# Designing a nanobody against a clostridial carbohydrate-binding protein

The target is a carbohydrate-binding protein from Clostridia, or possibly one domain of it: MFRLPTAQRRIEKRQTAQIDHGISITPMPITMNEEVTITYDGHLAQNNAQAVYLHVGSGDVRSWENVQDIQMEKVNDAWVANIVPTDSRLNFCFHDGANNWDNNYNLNWSVTVHNGRQI

The starting nanobody, numbered sequentially rather than by an antibody scheme, is: QVQLQESGGGLVQAGGSLRLSCAASGRTSRIRSIGWFRQAPGKEREFVATVLLSTGVIVYADFVKGRFTLSRDNAKNMVYLQMNSLKPEDTAVYYCGAKEGITGFTKAERYDYWGQGTQVTVSS

Modelled complex:
Amino acid sequence: MFRLPTAQRRIEKRQTAQIDHGISITPMPITMNEEVTITYDGHLAQNNAQAVYLHVGSGDVRSWENVQDIQMEKVNDAWVANIVPTDSRLNFCFHDGANNWDNNYNLNWSVTVHNGRQI
Amino acid sequence: QVQLQESGGGLVQAGGSLRLSCAASGRTSRIRSIGWFRQAPGKEREFVATVLLSTGVIVYADFVKGRFTLSRDNAKNMVYLQMNSLKPEDTAVYYCGAKEGITGFTKAERYDYWGQGTQVTVSS
Repeated sequence: MFRLPTAQRRIEKRQTAQIDHGISITPMPITMNEEVTITYDGHLAQNNAQAVYLHVGSGDVRSWENVQDIQMEKVNDAWVANIVPTDSRLNFCFHDGANNWDNNYNLNWSVTVHNGRQI
Repeated sequence: QVQLQESGGGLVQAGGSLRLSCAASGRTSRIRSIGWFRQAPGKEREFVATVLLSTGVIVYADFVKGRFTLSRDNAKNMVYLQMNSLKPEDTAVYYCGAKEGITGFTKAERYDYWGQGTQVTVSS
């Protein structure tokens, strides 16, 4: 069954959120099973990293689940990824694939993912 | 299953403007991004700009530097590229591309559908 991009019309009215130095999320709030765009221009980008990966997981901020590395795409001086969250929380940070990390002084970043159909 | 047709190319003097159009038809509901690439003789197809349709985020290549603006008309299934302050190095065939996947939106090899291209020639 085709799923129409239901967020497309809503997102024209929803906002990008700046959640820290060099990180933008579109849209906020994040809805489970709908696409979200993450833009990064923090210190890895400022130091001319040849690649940036979004290191992302779900679950408890101290015990991540389903951890993935998603290669971001360089656009101007920023890096961009489009993802589909499938759980109630995104925990994330960034690295360049060469063991350099931007992880918020080991605190990382964490945002709530909403149920979409709110029960 | 998706057809793309570009128009609006032509010859223009440096500093001038052109507006390219891309008409999309067919089974467009699975398309996740539509954008523009260009190809000069002897070079590979180069990313120019694209829109991530589900989030509305528009991304541009470095060389655009605010000179080009991508826009869309969803009612008409049209995507536009307004090109201002054109330079001779912008001379190329411009292609509209569309892709179904959510990653690789700046990579020509990840696009599934292409138009025939429209020539843009910028004279000094």

Every structure and every effect on binding described here comes from computation, not from experiment.

## Around the target's E35 and N82

What happens when the nanobody's CDR1 changes from R to Y at position 32?

Computed binding goes down sharply. R32 forms a salt bridge with the target's E35, whereas the candidate with Y32 cannot be placed reliably on the target. Tyrosine has no positive charge to offer the carboxylate, which may be why it does so poorly. The starting sequence remains the best design so far.

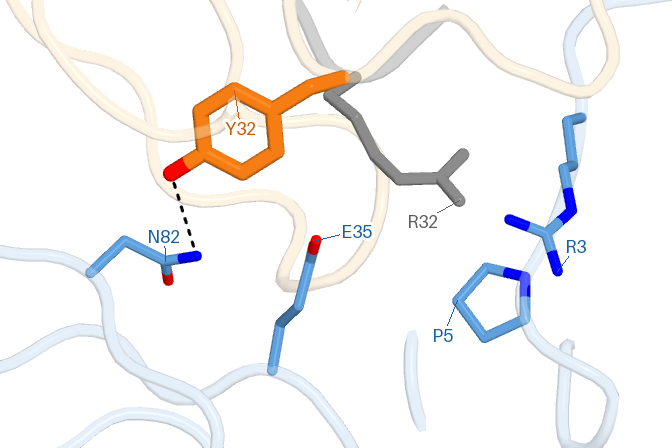
R to Y at position 32, with the old side chain in gray, the new one in orange and the target's R3, P5, E35 and N82 in blue. Each close-up shows one of several predicted models, with close polar atoms joined by dashes; the text counts only contacts that most of the models share.

How does a candidate fare with S to G at position 54 in CDR2 and I to S at position 102 in CDR3?

The pair is predicted to boost binding, and both substitutions are carried forward. S54 touches the target's E35 and hydrogen-bonds to it, while G54 bonds to it through the backbone. I102 rests against the target's E35 and I83, while S102 hydrogen-bonds to E35. The nanobody's N77 also gains a bond to the backbone of the target's M1. A hydroxyl plausibly suits a carboxylate better than a hydrocarbon does, but neither substitution can be credited alone.

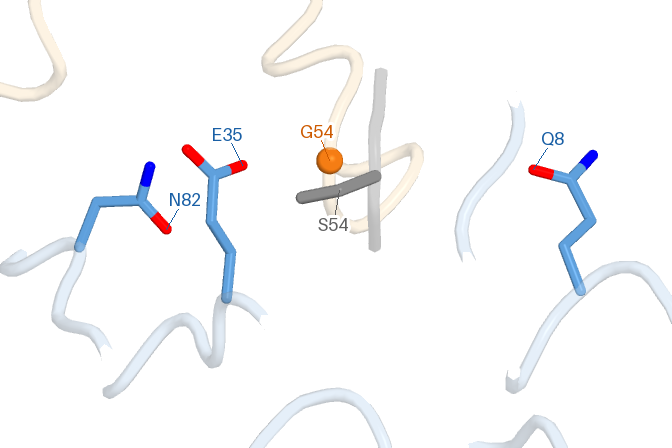
S to G at position 54, shown with the target's Q8, E35 and N82.

What does L to F at position 52, in CDR2, do?

Computed binding hardly moves. In the best design so far, L52 lies against the target's N82. The larger F52 also reaches T37 and V80 on the target's strands, and the nanobody's F105 gains contact with the target's V75. The wider contact brings no clear advantage here, so leucine stays.

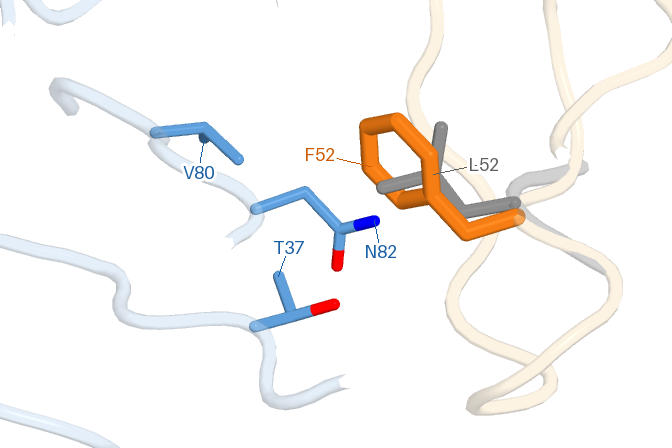
L to F at position 52, shown with the target's T37, V80 and N82.

What follows from T to N at position 103, in CDR3?

This substitution is predicted to stabilize the complex and joins the best design so far. T103 only grazes the target's E73, whereas N103 settles against the target's N82 and hydrogen-bonds to its backbone. The nanobody's T106 fits more closely against E73, although its N77 loses the bond to the target's M1. Asparagine's amide can both donate and accept hydrogen bonds, and probably gives this loop a new anchor.

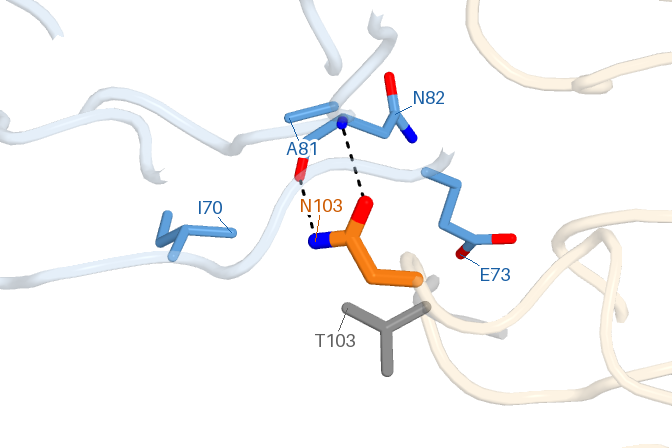
T to N at position 103, shown with the target's I70, E73, A81 and N82.

With N103 in place, how does L to F at position 52 fare?

This time the calculation favors it, and it is kept. L52 now only brushes the target's T37 and V80, while F52 sits against both and against N82. Elsewhere, the nanobody's Y60, N77 and S102 gain contacts with the target's N76, M1 and N82, respectively. Its G54 loses the bond to the target's E35, and its T55 loses contact with the target's T26.

The ring seems to fill space that leucine leaves open. Because it reaches the same residues as in the earlier attempt, its value appears to depend on the rest of the design.

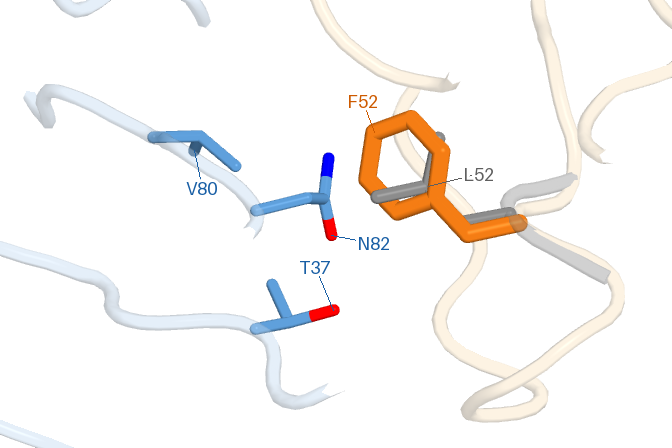
L to F at position 52, drawn with T37, V80 and N82 of the target.

## CDR2 and CDR3 against the target's strands

What is the effect of T to D at position 106, in CDR3?

Aspartate is predicted to diminish binding severely. T106 nestles against the target's E73 and hydrogen-bonds to it through both backbone and side chain. With D106, no dependable binding arrangement emerges. A likely reason is that the substitution replaces a hydrogen-bond donor with a negative charge beside another negative charge. Threonine stays.

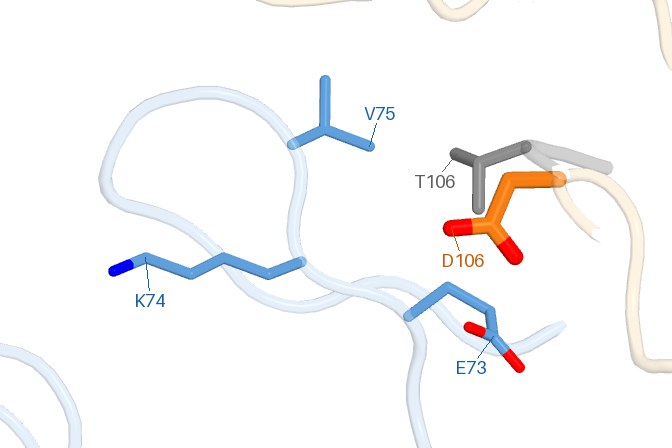
T to D at position 106, shown with the target's E73, K74 and V75.

What if CDR2 takes both F to N at position 52 and V to L at position 57?

The calculation strongly disfavors this candidate, and it is dropped. N52 hydrogen-bonds to the target's E35 and N82 but gives up the ring's contacts with T37 and V80. L57 keeps the target's T37 but loses T26. The nanobody shifts, its S102 gains a backbone bond to N82, and its A24 and T28 lose their hold on the target's N-terminus. The new polar bonds apparently cannot replace the lost fit, though either substitution could be responsible.

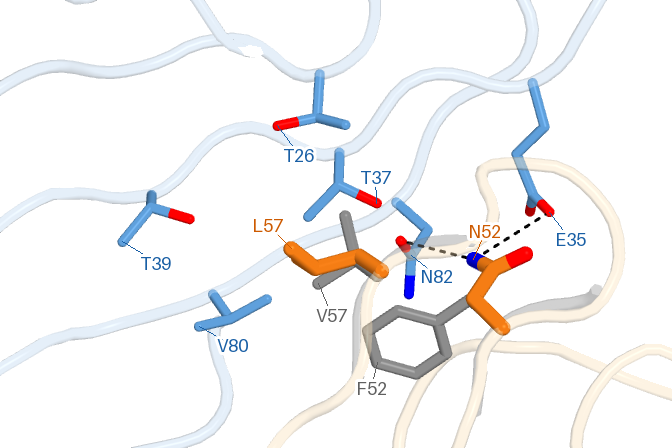
F to N at position 52 and V to L at position 57, shown with the target's T26, E35, T37, T39, V80 and N82.

How does N to L at position 103 compare with the best design so far?

Computed binding falls steeply, so asparagine is retained. N103 hydrogen-bonds to both the backbone and the side chain of the target's N82. Leucine is similar in size but its side chain can make neither bond, and it only skims the target's I70, E73 and N82. The nanobody's S102 also loses its contacts with E35 and N82, while its R32 lies closer against E35. This suggests that the amide helps hold its neighbor in place too.

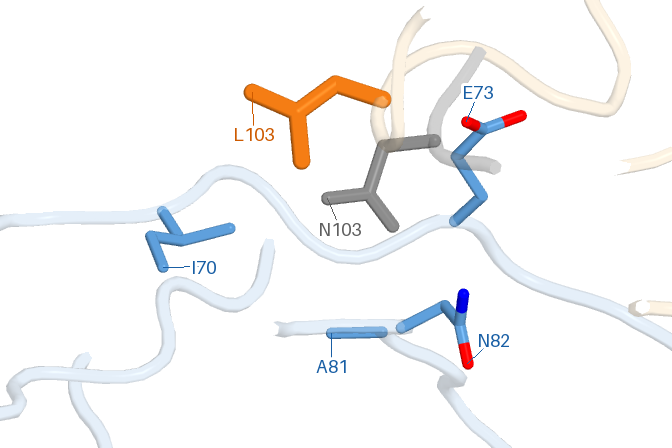
N to L at position 103, shown with the target's I70, E73, A81 and N82.

What comes of V to Y at position 57?

Tyrosine is predicted to destabilize the complex and is not adopted. V57 rests on the target's T26 and T37, and Y57 keeps these while extending to T39. Meanwhile, the nanobody's T28 loses contact with the target's F2. The local contacts do not explain the decline, but they show that a longer reach need not help.

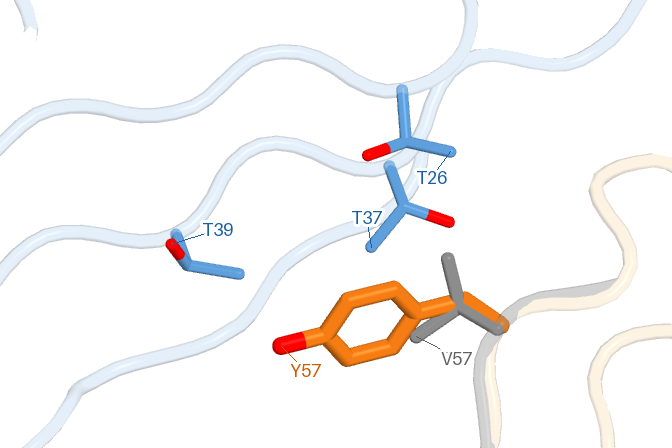
V to Y at position 57, shown with the target's T26, T37 and T39.

What about F to Y at position 52 together with V to A at position 57?

The combination is predicted to diminish binding greatly and is set aside. F52 and V57 together cover the target's T26, T37, V80 and N82, but the candidate yields no trustworthy structure of the complex. Tyrosine adds a hydroxyl that may be hard to accommodate, and alanine removes nonpolar bulk. This candidate cannot separate the two effects.

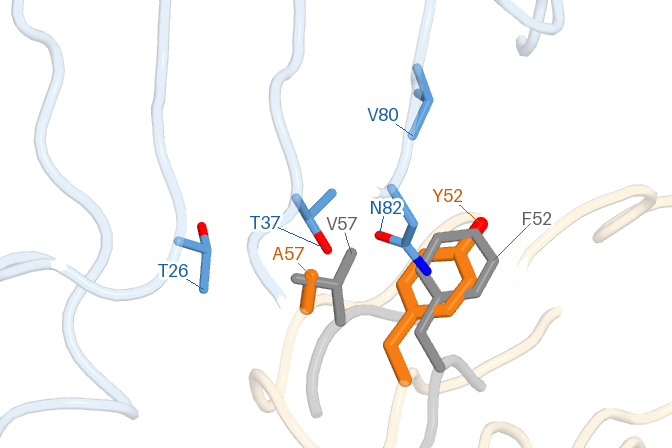
F to Y at position 52 and V to A at position 57, shown with the target's T26, T37, V80 and N82.

## The three CDRs and the target's N-terminus

How does T to S at position 55, in CDR2, affect the complex?

Predicted binding is essentially unchanged, and T55 stays. Threonine touches the target's P27, E35, V36 and T37 and hydrogen-bonds to T37. Serine keeps only that bond and the contact with V36. The methyl group therefore seems dispensable, while the shared hydroxyl may be the more useful part.

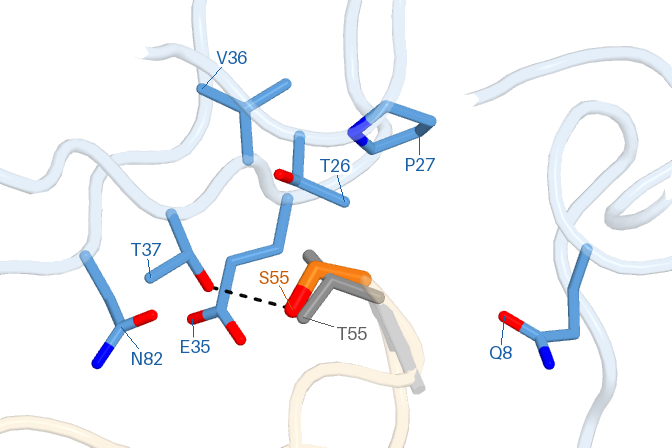
T to S at position 55, shown with the target's Q8, T26, P27, E35, V36, T37 and N82.

What results from G to K at position 54, in CDR2, and K to T at position 107, in CDR3?

The calculation has no real preference, so neither is carried forward. G54 makes only glancing contacts, while K54 lies against the target's E35 without forming a salt bridge. Position 107 scarcely meets the target's E73 with either residue. The nanobody's A24 and T28 also lose their contacts with the target's N-terminus. Both substituted positions may be tolerant, or their effects may cancel.

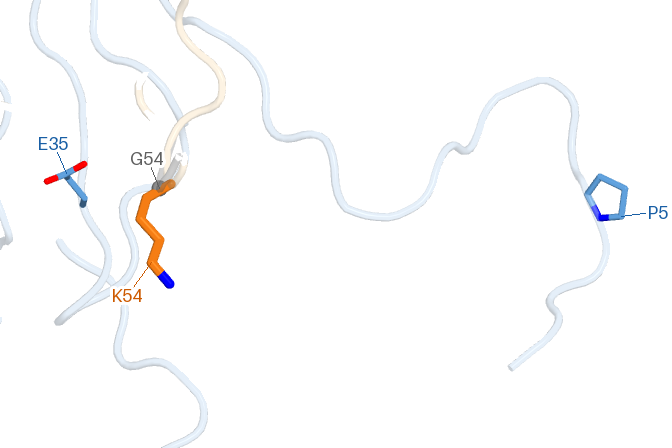
G to K at position 54, shown with the target's P5 and E35.

What does T to S at position 28, in CDR1, do?

Computed binding stays about level, and threonine is retained. T28 hydrogen-bonds to the backbone of the target's M1 and touches F2, whereas S28 has no lasting contact. The nanobody shifts, and its A24, I34 and L53 also let go of F2. That so much can be lost suggests these N-terminal contacts contribute little.

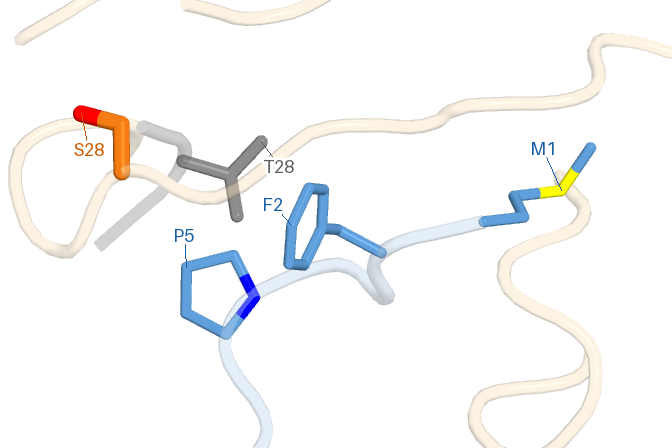
T to S at position 28, shown with the target's M1, F2 and P5.

How does V to A at position 57 fare on its own?

Alanine is predicted to destabilize the complex substantially and is rejected. Like valine, it touches the target's T26 and T37, but the nanobody's framework residue D62 loses its bond to the backbone of the target's N76. These contacts hardly explain so large an effect, though valine's branched shape may fit or support CDR2 better. This substitution alone could account for the earlier result with Y52, leaving that tyrosine's effect unknown.

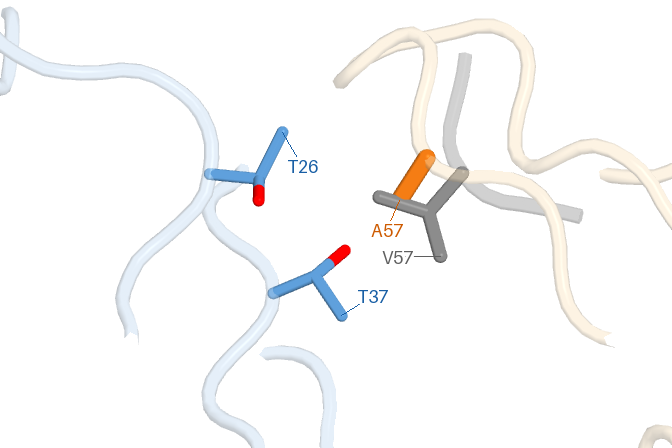
V to A at position 57, shown with the target's T26 and T37.

What happens with F to Q at position 52?

Computed binding drops a long way, and F52 stays. Glutamine hydrogen-bonds to the target's N82 but loses the ring's fit against T37, V80 and N82. The nanobody's S102 gains a backbone bond to N82, while its A24 and T28 release the target's N-terminus. With no second substitution involved, this supports the inference that position 52 needs nonpolar surface more than a hydrogen bond.

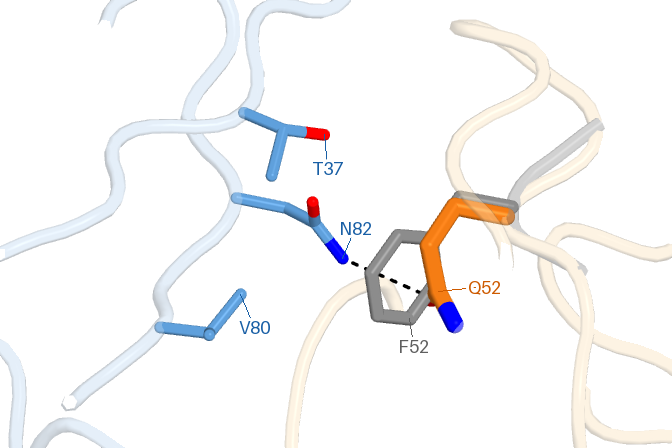
F to Q at position 52, shown with the target's T37, V80 and N82.

## Near the target's Q71 and E73

What is the effect of N to Y at position 103?

Tyrosine is heavily disfavored by the calculation and is not kept. It leaves the target's N82 to lie against Q71 and E73, hydrogen-bonding to Q71. Among other rearrangements, the nanobody's G54 gains a bond to the target's E35 and its S102 loses one. Leucine also costs the N82 and S102 bonds, so polarity alone seems insufficient: the side chain probably needs the right length to pair with N82.

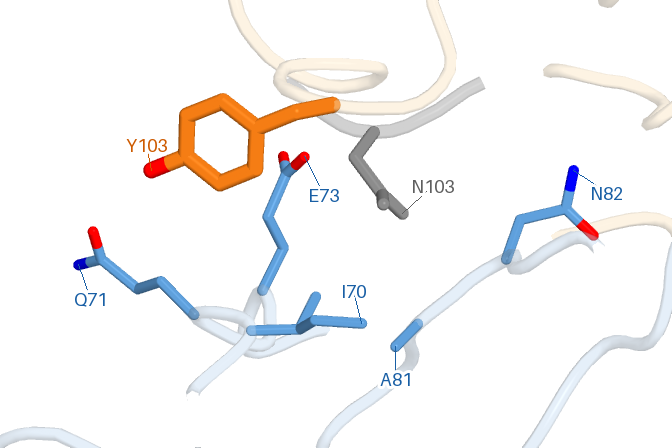
N to Y at position 103, shown with the target's I70, Q71, E73, A81 and N82.

How does a candidate fare with F to W at position 52 and G to F at position 104, in CDR3?

Together they are predicted to diminish binding markedly, and neither is adopted. W52 loses the target's V80 and makes only faint contact with T37 and N82. F104 preserves glycine's backbone bond to the target's E73 and adds contacts along Q71, M72 and E73. Other contacts rearrange, with the nanobody's S102 and D62 losing their bonds to the target's E35 and N76. The added bulk may unseat the loops, but the loss cannot be assigned to either substitution.

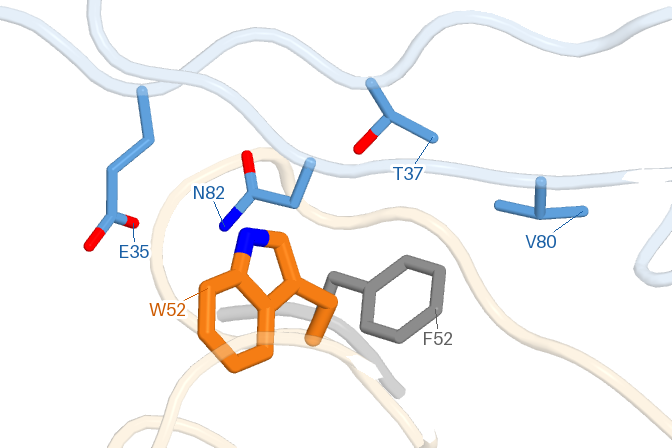
F to W at position 52, shown with the target's E35, T37, V80 and N82.

## What this target wants from a binder

The best design overall carries L to F at position 52, S to G at position 54, I to S at position 102 and T to N at position 103. Its predicted binding is far stronger than that of the starting nanobody, and its interface is modelled with confidence.

Its sequence is: QVQLQESGGGLVQAGGSLRLSCAASGRTSRIRSIGWFRQAPGKEREFVATVFLGTGVIVYADFVKGRFTLSRDNAKNMVYLQMNSLKPEDTAVYYCGAKEGSNGFTKAERYDYWGQGTQVTVSS

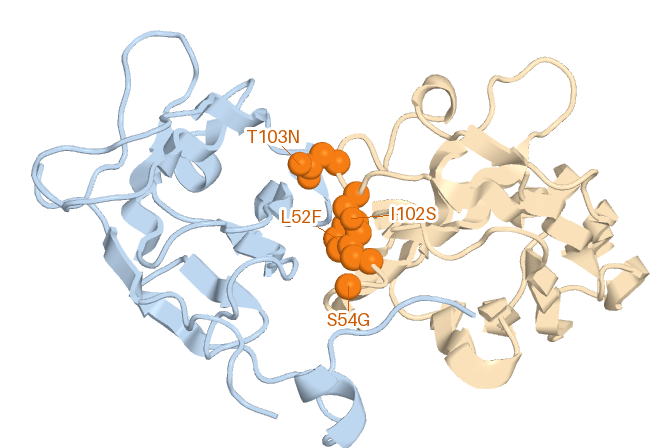
The whole final complex, with the target in pale blue, the nanobody in pale orange and the side chains that differ from the start as orange spheres.

The predictions favor suitable partners for the target's acidic residues. Its E35 pairs with the nanobody's positive R32 and the hydroxyl of S102. Its E73 takes hydrogen bonds from the backbone of nanobody positions 104 to 106 and from the hydroxyl of T106. The target's N82 is best served by the short amide of N103.

Across the target's strands, the calculation favors a close nonpolar fit, with the nanobody's F52 over T37, V80 and N82 and its compact V57 over T26 and T37. Threonine or serine at nanobody position 55 supplies a hydrogen bond to T37, and the contacts of T28 with the target's N-terminus appear optional.

The predictions argue against tyrosine in place of R32, glutamine at 52, alanine or tyrosine at 57, leucine or tyrosine at 103, and a negative charge at 106. Extra contacts alone do not reliably raise computed binding, and a substitution that looks neutral in one design can be favored in another.